Client: Here are the two sequences.

The target, a recombinase family protein from Kribbella qitaiheensis, or possibly one domain of it: MTILAENSVSTGQKPAPYVAAYIRRHVLMTPREMAQAQQGIIAFARARGLEIAEIFVEELETVPDAFARMAEKLHGTGERVVILPGVHHLAGLGTPPLVALQAFTADGVQVLIAGHVE

The starting nanobody: EVQLVESGGGLVQPGGSLRLSCAASGRTSGLLSMGWYRQAPGKGRELVAGIDADSGDTGYADSVKGRFTISRDNAKNTLYLQMNSLRPEDTAVYYCAFFFELLRGGQVTFYTYWGQGTLVTVSS

Predicted structure:
């Protein structure tokens, strides 16, 4: 006895979104703090039914290679999501963090800020 | 609502200059950043220059650094793009864009208002 809910669920489910996360290691972050940041992002995504495909980690004082790799993966059509621990993780990319955030949303990428788990 | 009207586009020879203006009207709360984007035929829309609404910090695409300058006049609610040393590859429709946040309790959403665009053509 399967009860169909009001507004039956569509079986033509959209392709799952590509979900990335980006974390830039700050100079004073310990390995434990990095692990906590990554776990926070995973918990944030789980609470929203999102499955993270990759977590991109940028080390301090490196060329932002991880960001470049993430940006390359975000090209294309379909639903694309980036999760950040905070907007300040976009610092050091050669453009102001809010300008970079605007550019992502202008390109159709959804950006989620995992500052607090709700 | 926010309405954006671009002006200042036109035909110019290589090496020339143009100044684009974007007059904004309406809502001002929640503004995070502003920018100029361009779309050449057959290409996607790309960021040209942006400015943080609070700090005034600017960022530029590598292809325009040293040639283009973004600025704003808060009293007139107008965004500018000064374009110098123009090249044929700068030919595009230029759009201004204002980026806002909307806070609803613990929920944040973002969206961008766009102008209708102004055509810049750089050719001999």

Where does the nanobody sit?

Consultant: Mainly along a target helix bearing L98, V99, L101, Q102, A103, T105 and A106, with P96 in the preceding loop and I113 on a strand. Numbering runs sequentially along each chain, without an antibody scheme. All structures and binding outcomes here are computational predictions, plausible but not measured.

Client: Which binder residues make the contacts?

Consultant: In CDR1, L32 and S33 lie against target L98. S33 also touches V99 and hydrogen bonds to the L98 backbone and to Q102. In CDR2, D57 rests on target P96. In CDR3, the A97 backbone bonds to target Q102, F99 covers L101, Q102 and T105, and F110 meets L101 and I113. Framework residues Y37 and W114 both reach target A106, with Y37 also against Q102 and A103.

Client: What does G59Y do?

Consultant: It is expected to reduce affinity. The CDR2 glycine only grazes target T95 and P96. Tyrosine settles against T95, and binder T112 gains a hydrogen bond to target T105, so the contacts don't explain the decline. The starting design remains the parent, the best so far and the base for the next variant.

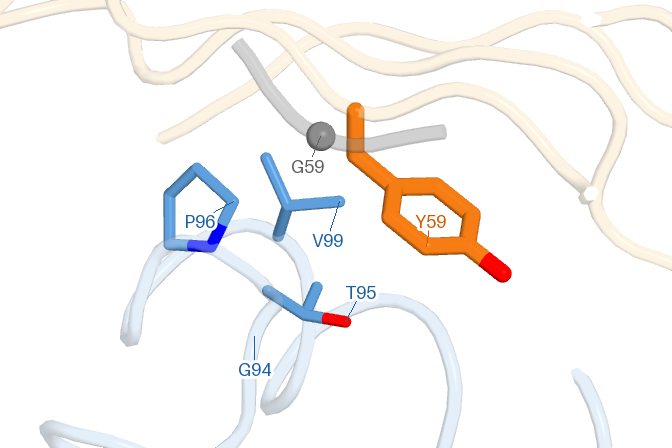
G59Y beside target G94, T95, P96 and V99, with the old side chain gray, the new one orange and target residues blue. The close-ups each come from a single predicted structure, whose polar contacts are dashed; a bond that most other predictions lack is treated as absent in the text.

Client: And T112I?

Consultant: Computed binding goes up. In CDR3, threonine hardly reaches target Q102 and T105, whereas isoleucine lies against T105 and A106. A larger nonpolar side chain probably covers their methyl groups better. Target Q102 also gains hydrogen bonds from binder Y37 and the M34 backbone while losing the one from A97, and binder S33 leaves target V99. This variant becomes the parent.

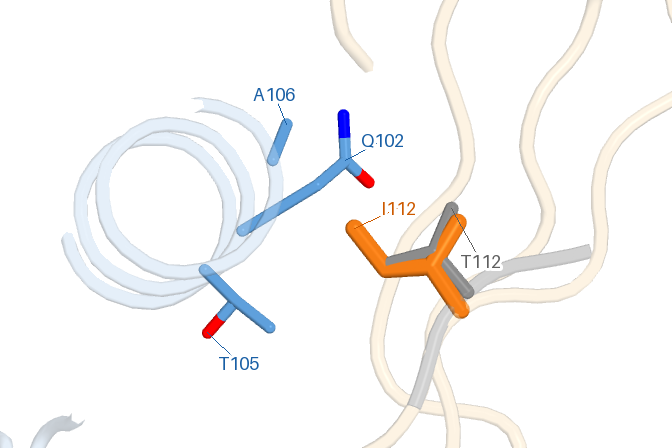
T112I with target Q102, T105 and A106.

Client: What about D52W/F99I/F110S/I112H?

Consultant: The predicted effect is strongly negative, and no reliable pose emerges. Binder D52 only skims target P96, L98 and V99, but the other three make nonpolar contacts from CDR3. Losing both phenyl rings and making position 112 more polar could undo that packing, though no single mutation can be blamed here.

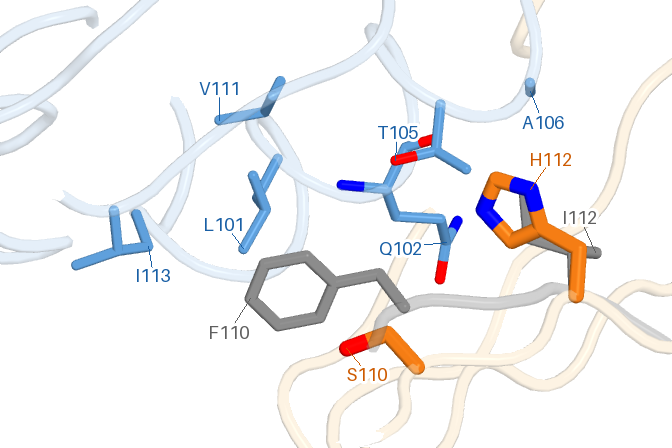
F110S and I112H, overlaid on the parent's pose, with target L101, Q102, T105, A106, V111 and I113.

Client: How does S33A/D52N/F110N/I112L fare?

Consultant: Computed binding goes down sharply, leaving the nanobody's placement uncertain. Alanine lacks the hydroxyl that binder S33 can offer the target's L98 backbone and Q102, and asparagine puts an amide where F110 meets hydrophobic side chains. The milder D52N and I112L can't be judged in this company.

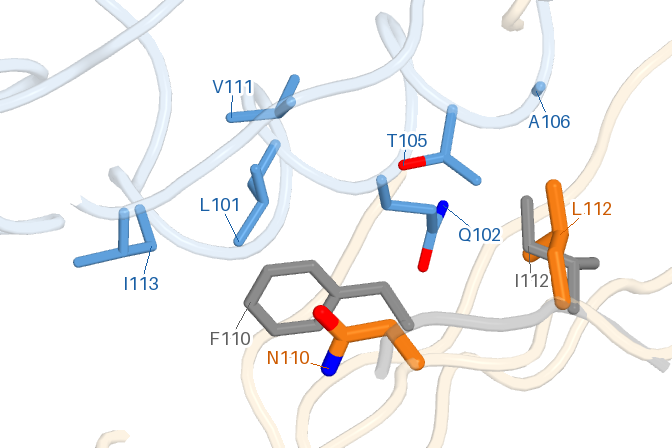
F110N and I112L on the parent's pose, near target L101, Q102, T105, A106, V111 and I113.

Client: Next is I112R.

Consultant: That is expected to reduce affinity. Isoleucine sits on target T105 and A106, but the nanobody now takes a different pose, with arginine forming salt bridges to target D65 and E72. A long, charged side chain seems ill suited to the original patch, and the new ion pairs apparently don't compensate.

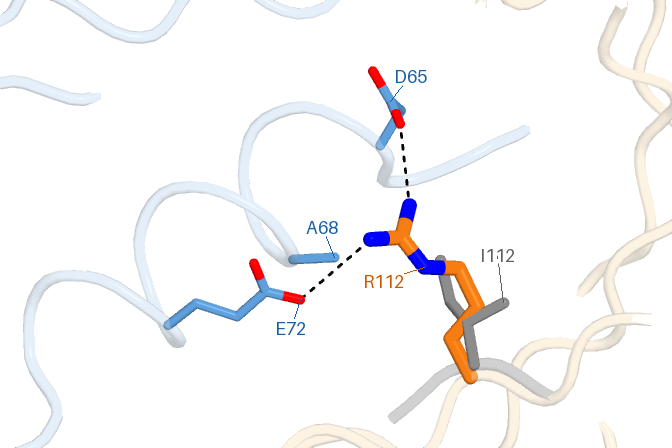
I112R with target D65, A68 and E72, the parent overlaid on the variant's pose.

Client: What happens with S33T/G50N/G59K/I112W?

Consultant: Its predicted effect is very negative, with no dependable binding arrangement. Both CDR2 glycines lie at the fringe, G50 by target V99 and G59 by T95 and P96. All four mutations add bulk, so crowding is plausible, perhaps where tryptophan replaces isoleucine against the target helix.

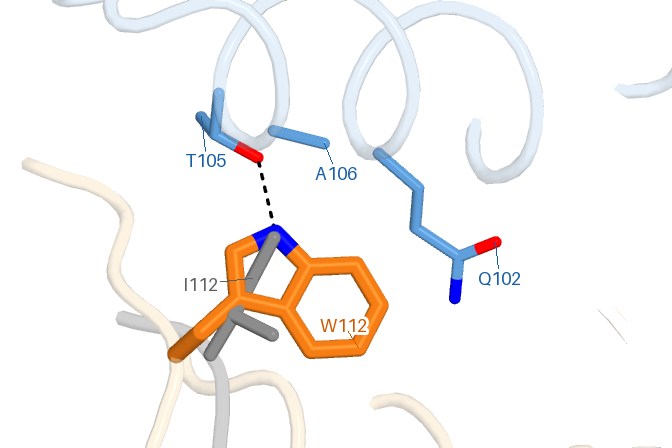
I112W beside target Q102, T105 and A106.

Client: And D52K/D57T/F99V/F110L?

Consultant: A large drop in affinity is expected, and the model can't settle on a pose. Valine and leucine keep CDR3 hydrophobic but offer less surface than the two rings flanking target L101. Meanwhile CDR2 loses two negative charges, including D57 against target P96, and gains a positive one. Either set of changes could matter.

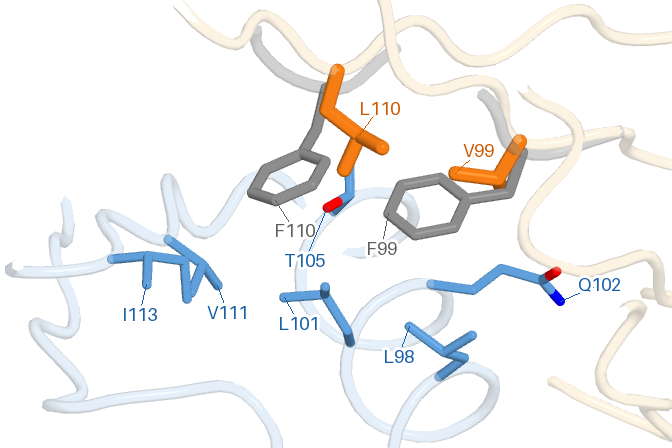
F110L and F99V, placed on the parent's pose, with target L98, L101, Q102, T105, V111 and I113.

Client: What does F110N do by itself?

Consultant: Computed binding goes down steeply, and the pose becomes unreliable. The binder's phenylalanine spans target L101 on the helix and I113 on the strand. Asparagine is shorter and polar, and those side chains offer it no hydrogen bonds. This suggests the ring is an anchor, and its loss could be enough to explain the earlier variant containing F110N.

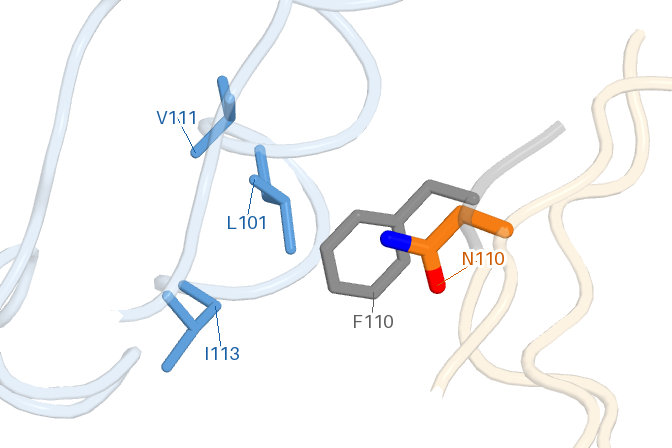
F110N on the parent's pose, facing target L101, V111 and I113.

Client: How about S33L/G50S/D57R/F99M?

Consultant: The predicted effect is heavily negative, without a trustworthy pose. Leucine can't reproduce the side-chain hydrogen bonding of binder S33 and needs more room near target L98 and Q102. The variant also reverses a charge beside target P96, enlarges G50 and swaps a ring for flexible methionine, so the cause stays open.

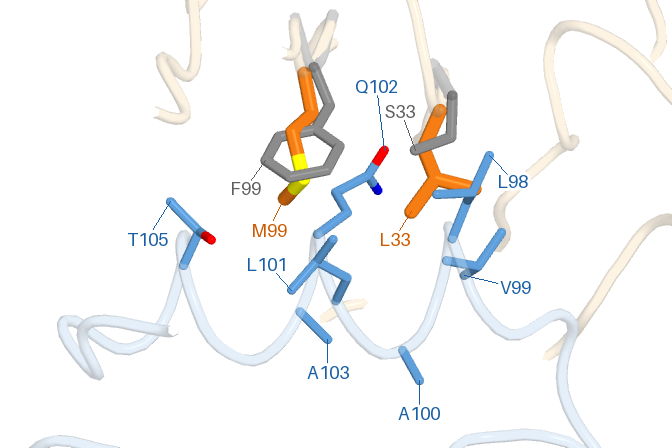
F99M and S33L, overlaid on the parent's pose, with target L98, V99, A100, L101, Q102, A103 and T105.

Client: And L32M/G50P/I51M/G59A?

Consultant: This is expected to reduce affinity greatly, and no clear pose remains. Only binder L32 has a firm contact, with target L98, while the others brush T95, P96 or V99. Proline restricts the backbone and removes its amide hydrogen, so G50P may disturb the start of CDR2, but that is a guess.

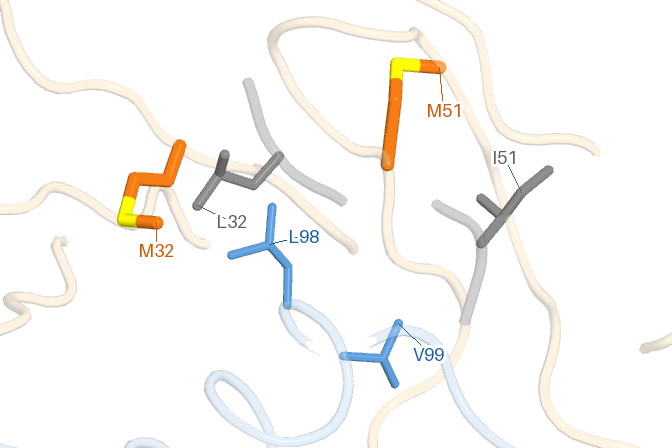
L32M and I51M near target L98 and V99.

Client: What is the prediction for L32S/S33T/G50I/I51L?

Consultant: Computed binding goes far down, with the docking again unresolved. Serine gives up the leucine-to-leucine contact between binder L32 and target L98. Threonine keeps a hydroxyl at 33 but adds a methyl, and G50I adds bulk near target V99. Every variant that changes S33 or G50 also changes other positions, so neither is tested alone.

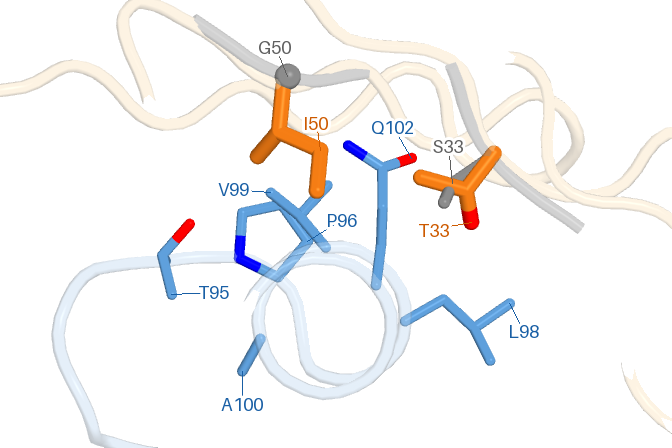
S33T and G50I on the parent's pose, with target T95, P96, L98, V99, A100 and Q102.

Client: What about S29F/D52E/F99L/F100I?

Consultant: The predicted effect is markedly negative, and the complex has no convincing pose. Binder S29 and F100 have no consistent target contact, so any effect there may come through loop shape. D52E lengthens an acid near nonpolar target residues, and F99L trims the side chain over target L101, Q102 and T105. Their contributions can't be separated.

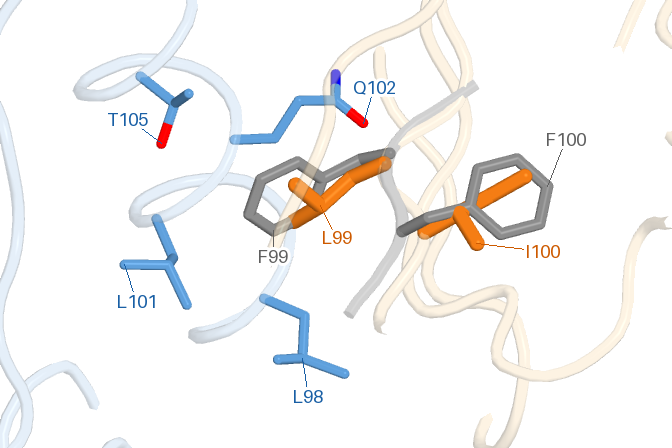
F99L and F100I, overlaid on the parent's pose, beside target L98, L101, Q102 and T105.

Client: And F99I alone?

Consultant: It is expected to reduce affinity severely, leaving the pose undefined. Phenylalanine lies across target L101, Q102 and T105. Isoleucine is also hydrophobic, but it is shorter and branches right beside the backbone, so the likely problem is shape.

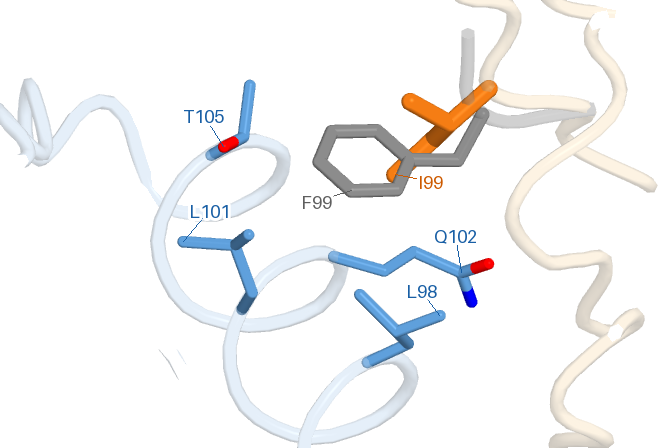
F99I on the parent's pose, with target L98, L101, Q102 and T105.

Client: What does I112G do?

Consultant: Computed binding goes down a long way, and the model finds no secure pose. Glycine removes the side chain covering target T105 and A106 and may loosen CDR3. With threonine and arginine also trailing isoleucine, this position appears to favor a medium-sized nonpolar group.

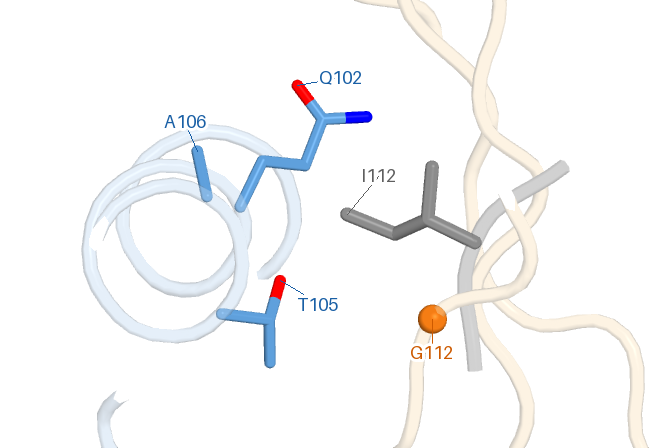
I112G next to target Q102, T105 and A106.

Client: How does D52T/T58Q/F99L/Q107V fare?

Consultant: It is expected to enhance affinity, and it becomes the parent. Binder T52 rests against target L98, which aspartate hardly touches, while Q58, like threonine, only grazes P96. Binder L99 keeps the contacts with target L101, Q102 and T105, perhaps because leucine, like phenylalanine, branches farther out than isoleucine. So F99L is tolerable here, despite its part in an earlier weak variant.

The binder's Q107 just brushes target R48, but V107 nestles against F44, R48 and L112. Binder V108 now meets target I113 through both packing and a backbone-to-backbone hydrogen bond, and the binder's G35 backbone bonds to target Q102. The wider CDR3 contact may help, but the gain belongs to the four mutations together.

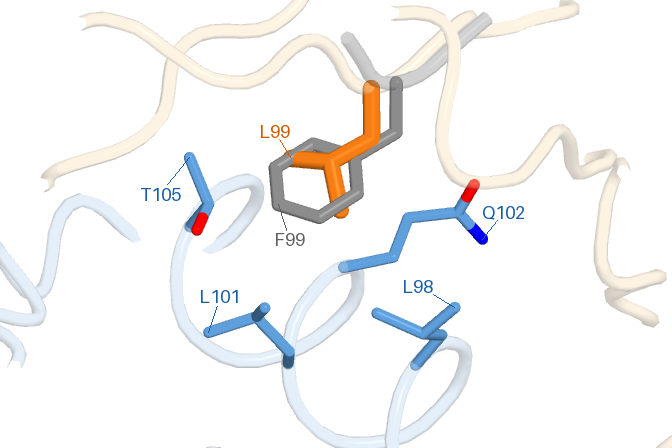
F99L with target L98, L101, Q102 and T105.

Client: What about V107S?

Consultant: The predicted effect is negative. Valine contacts target F44, R48 and L112, whereas serine scarcely reaches R48, and binder T109 loses its hydrogen bond to the target's V111 backbone. Valine's nonpolar surface probably holds this part of CDR3 against the strand, so it stays.

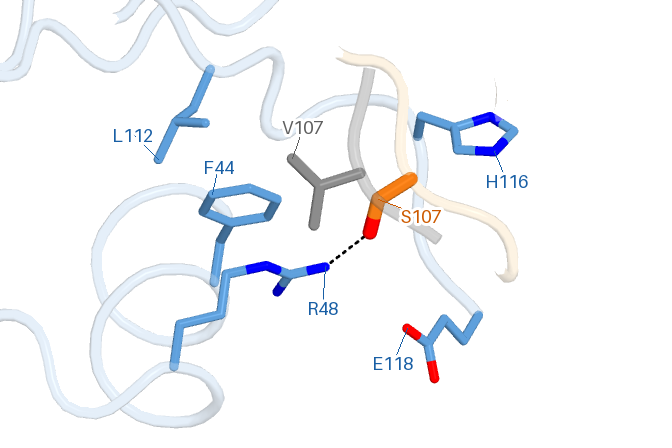
V107S among target F44, R48, L112, H116 and E118.

Client: And Q58W?

Consultant: Computed binding goes down substantially. Glutamine only skims target P96, and tryptophan finds no lasting contact. The pose shifts, costing binder G35 its bond to target Q102 and binder V107 its packing on target R48 and L112. A bulky residue at the edge can apparently unsettle distant contacts, though how is unclear.

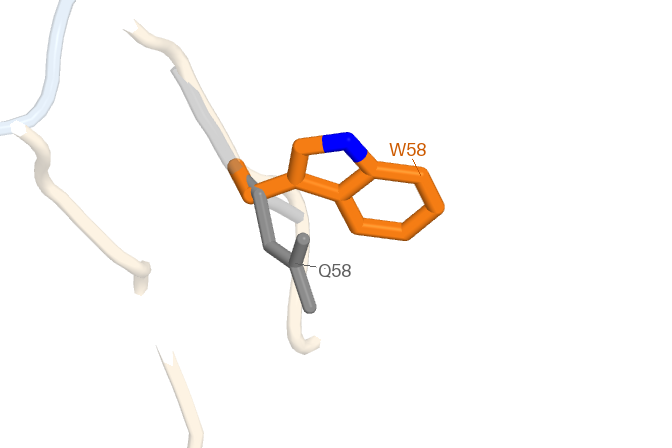
Q58W, with the parent overlaid on the variant's pose and no target residue near enough to draw.

Client: Which design is best overall?

Consultant: The one carrying D52T/T58Q/F99L/Q107V/T112I. Its computed binding is far above the start's, and its interface is confidently predicted.

Its sequence is: EVQLVESGGGLVQPGGSLRLSCAASGRTSGLLSMGWYRQAPGKGRELVAGITADSGDQGYADSVKGRFTISRDNAKNTLYLQMNSLRPEDTAVYYCAFLFELLRGGVVTFYIYWGQGTLVTVSS

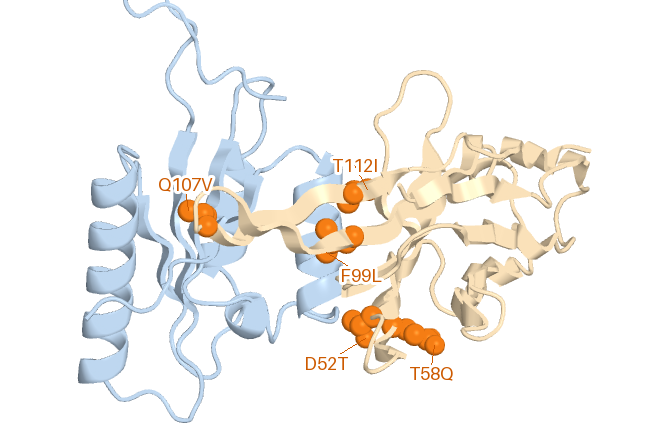
The final complex, with the target pale blue, the binder pale orange and side chains differing from the start as orange spheres.

Client: So what does this target want from a binder?

Consultant: The predictions favor nonpolar packing around a hydrogen-bonded target Q102, which binder S33, Y37 and the M34 and G35 backbones all engage. Binder L32, S33 and T52 cover target L98, D57 meets P96, and W114 meets A106.

In CDR3, they favor leucine or phenylalanine at 99, phenylalanine at 110 against target L101, V111 and I113, isoleucine at 112 against Q102, T105 and A106, and valine at 107 against F44, R48 and L112. Binder V108 and T109 add hydrogen bonds to the target strand's backbone.

They disfavor small polar replacements at binder positions 107 and 110, isoleucine at 99, arginine or glycine at 112, and large aromatics at 58 or 59, on the edge of the interface.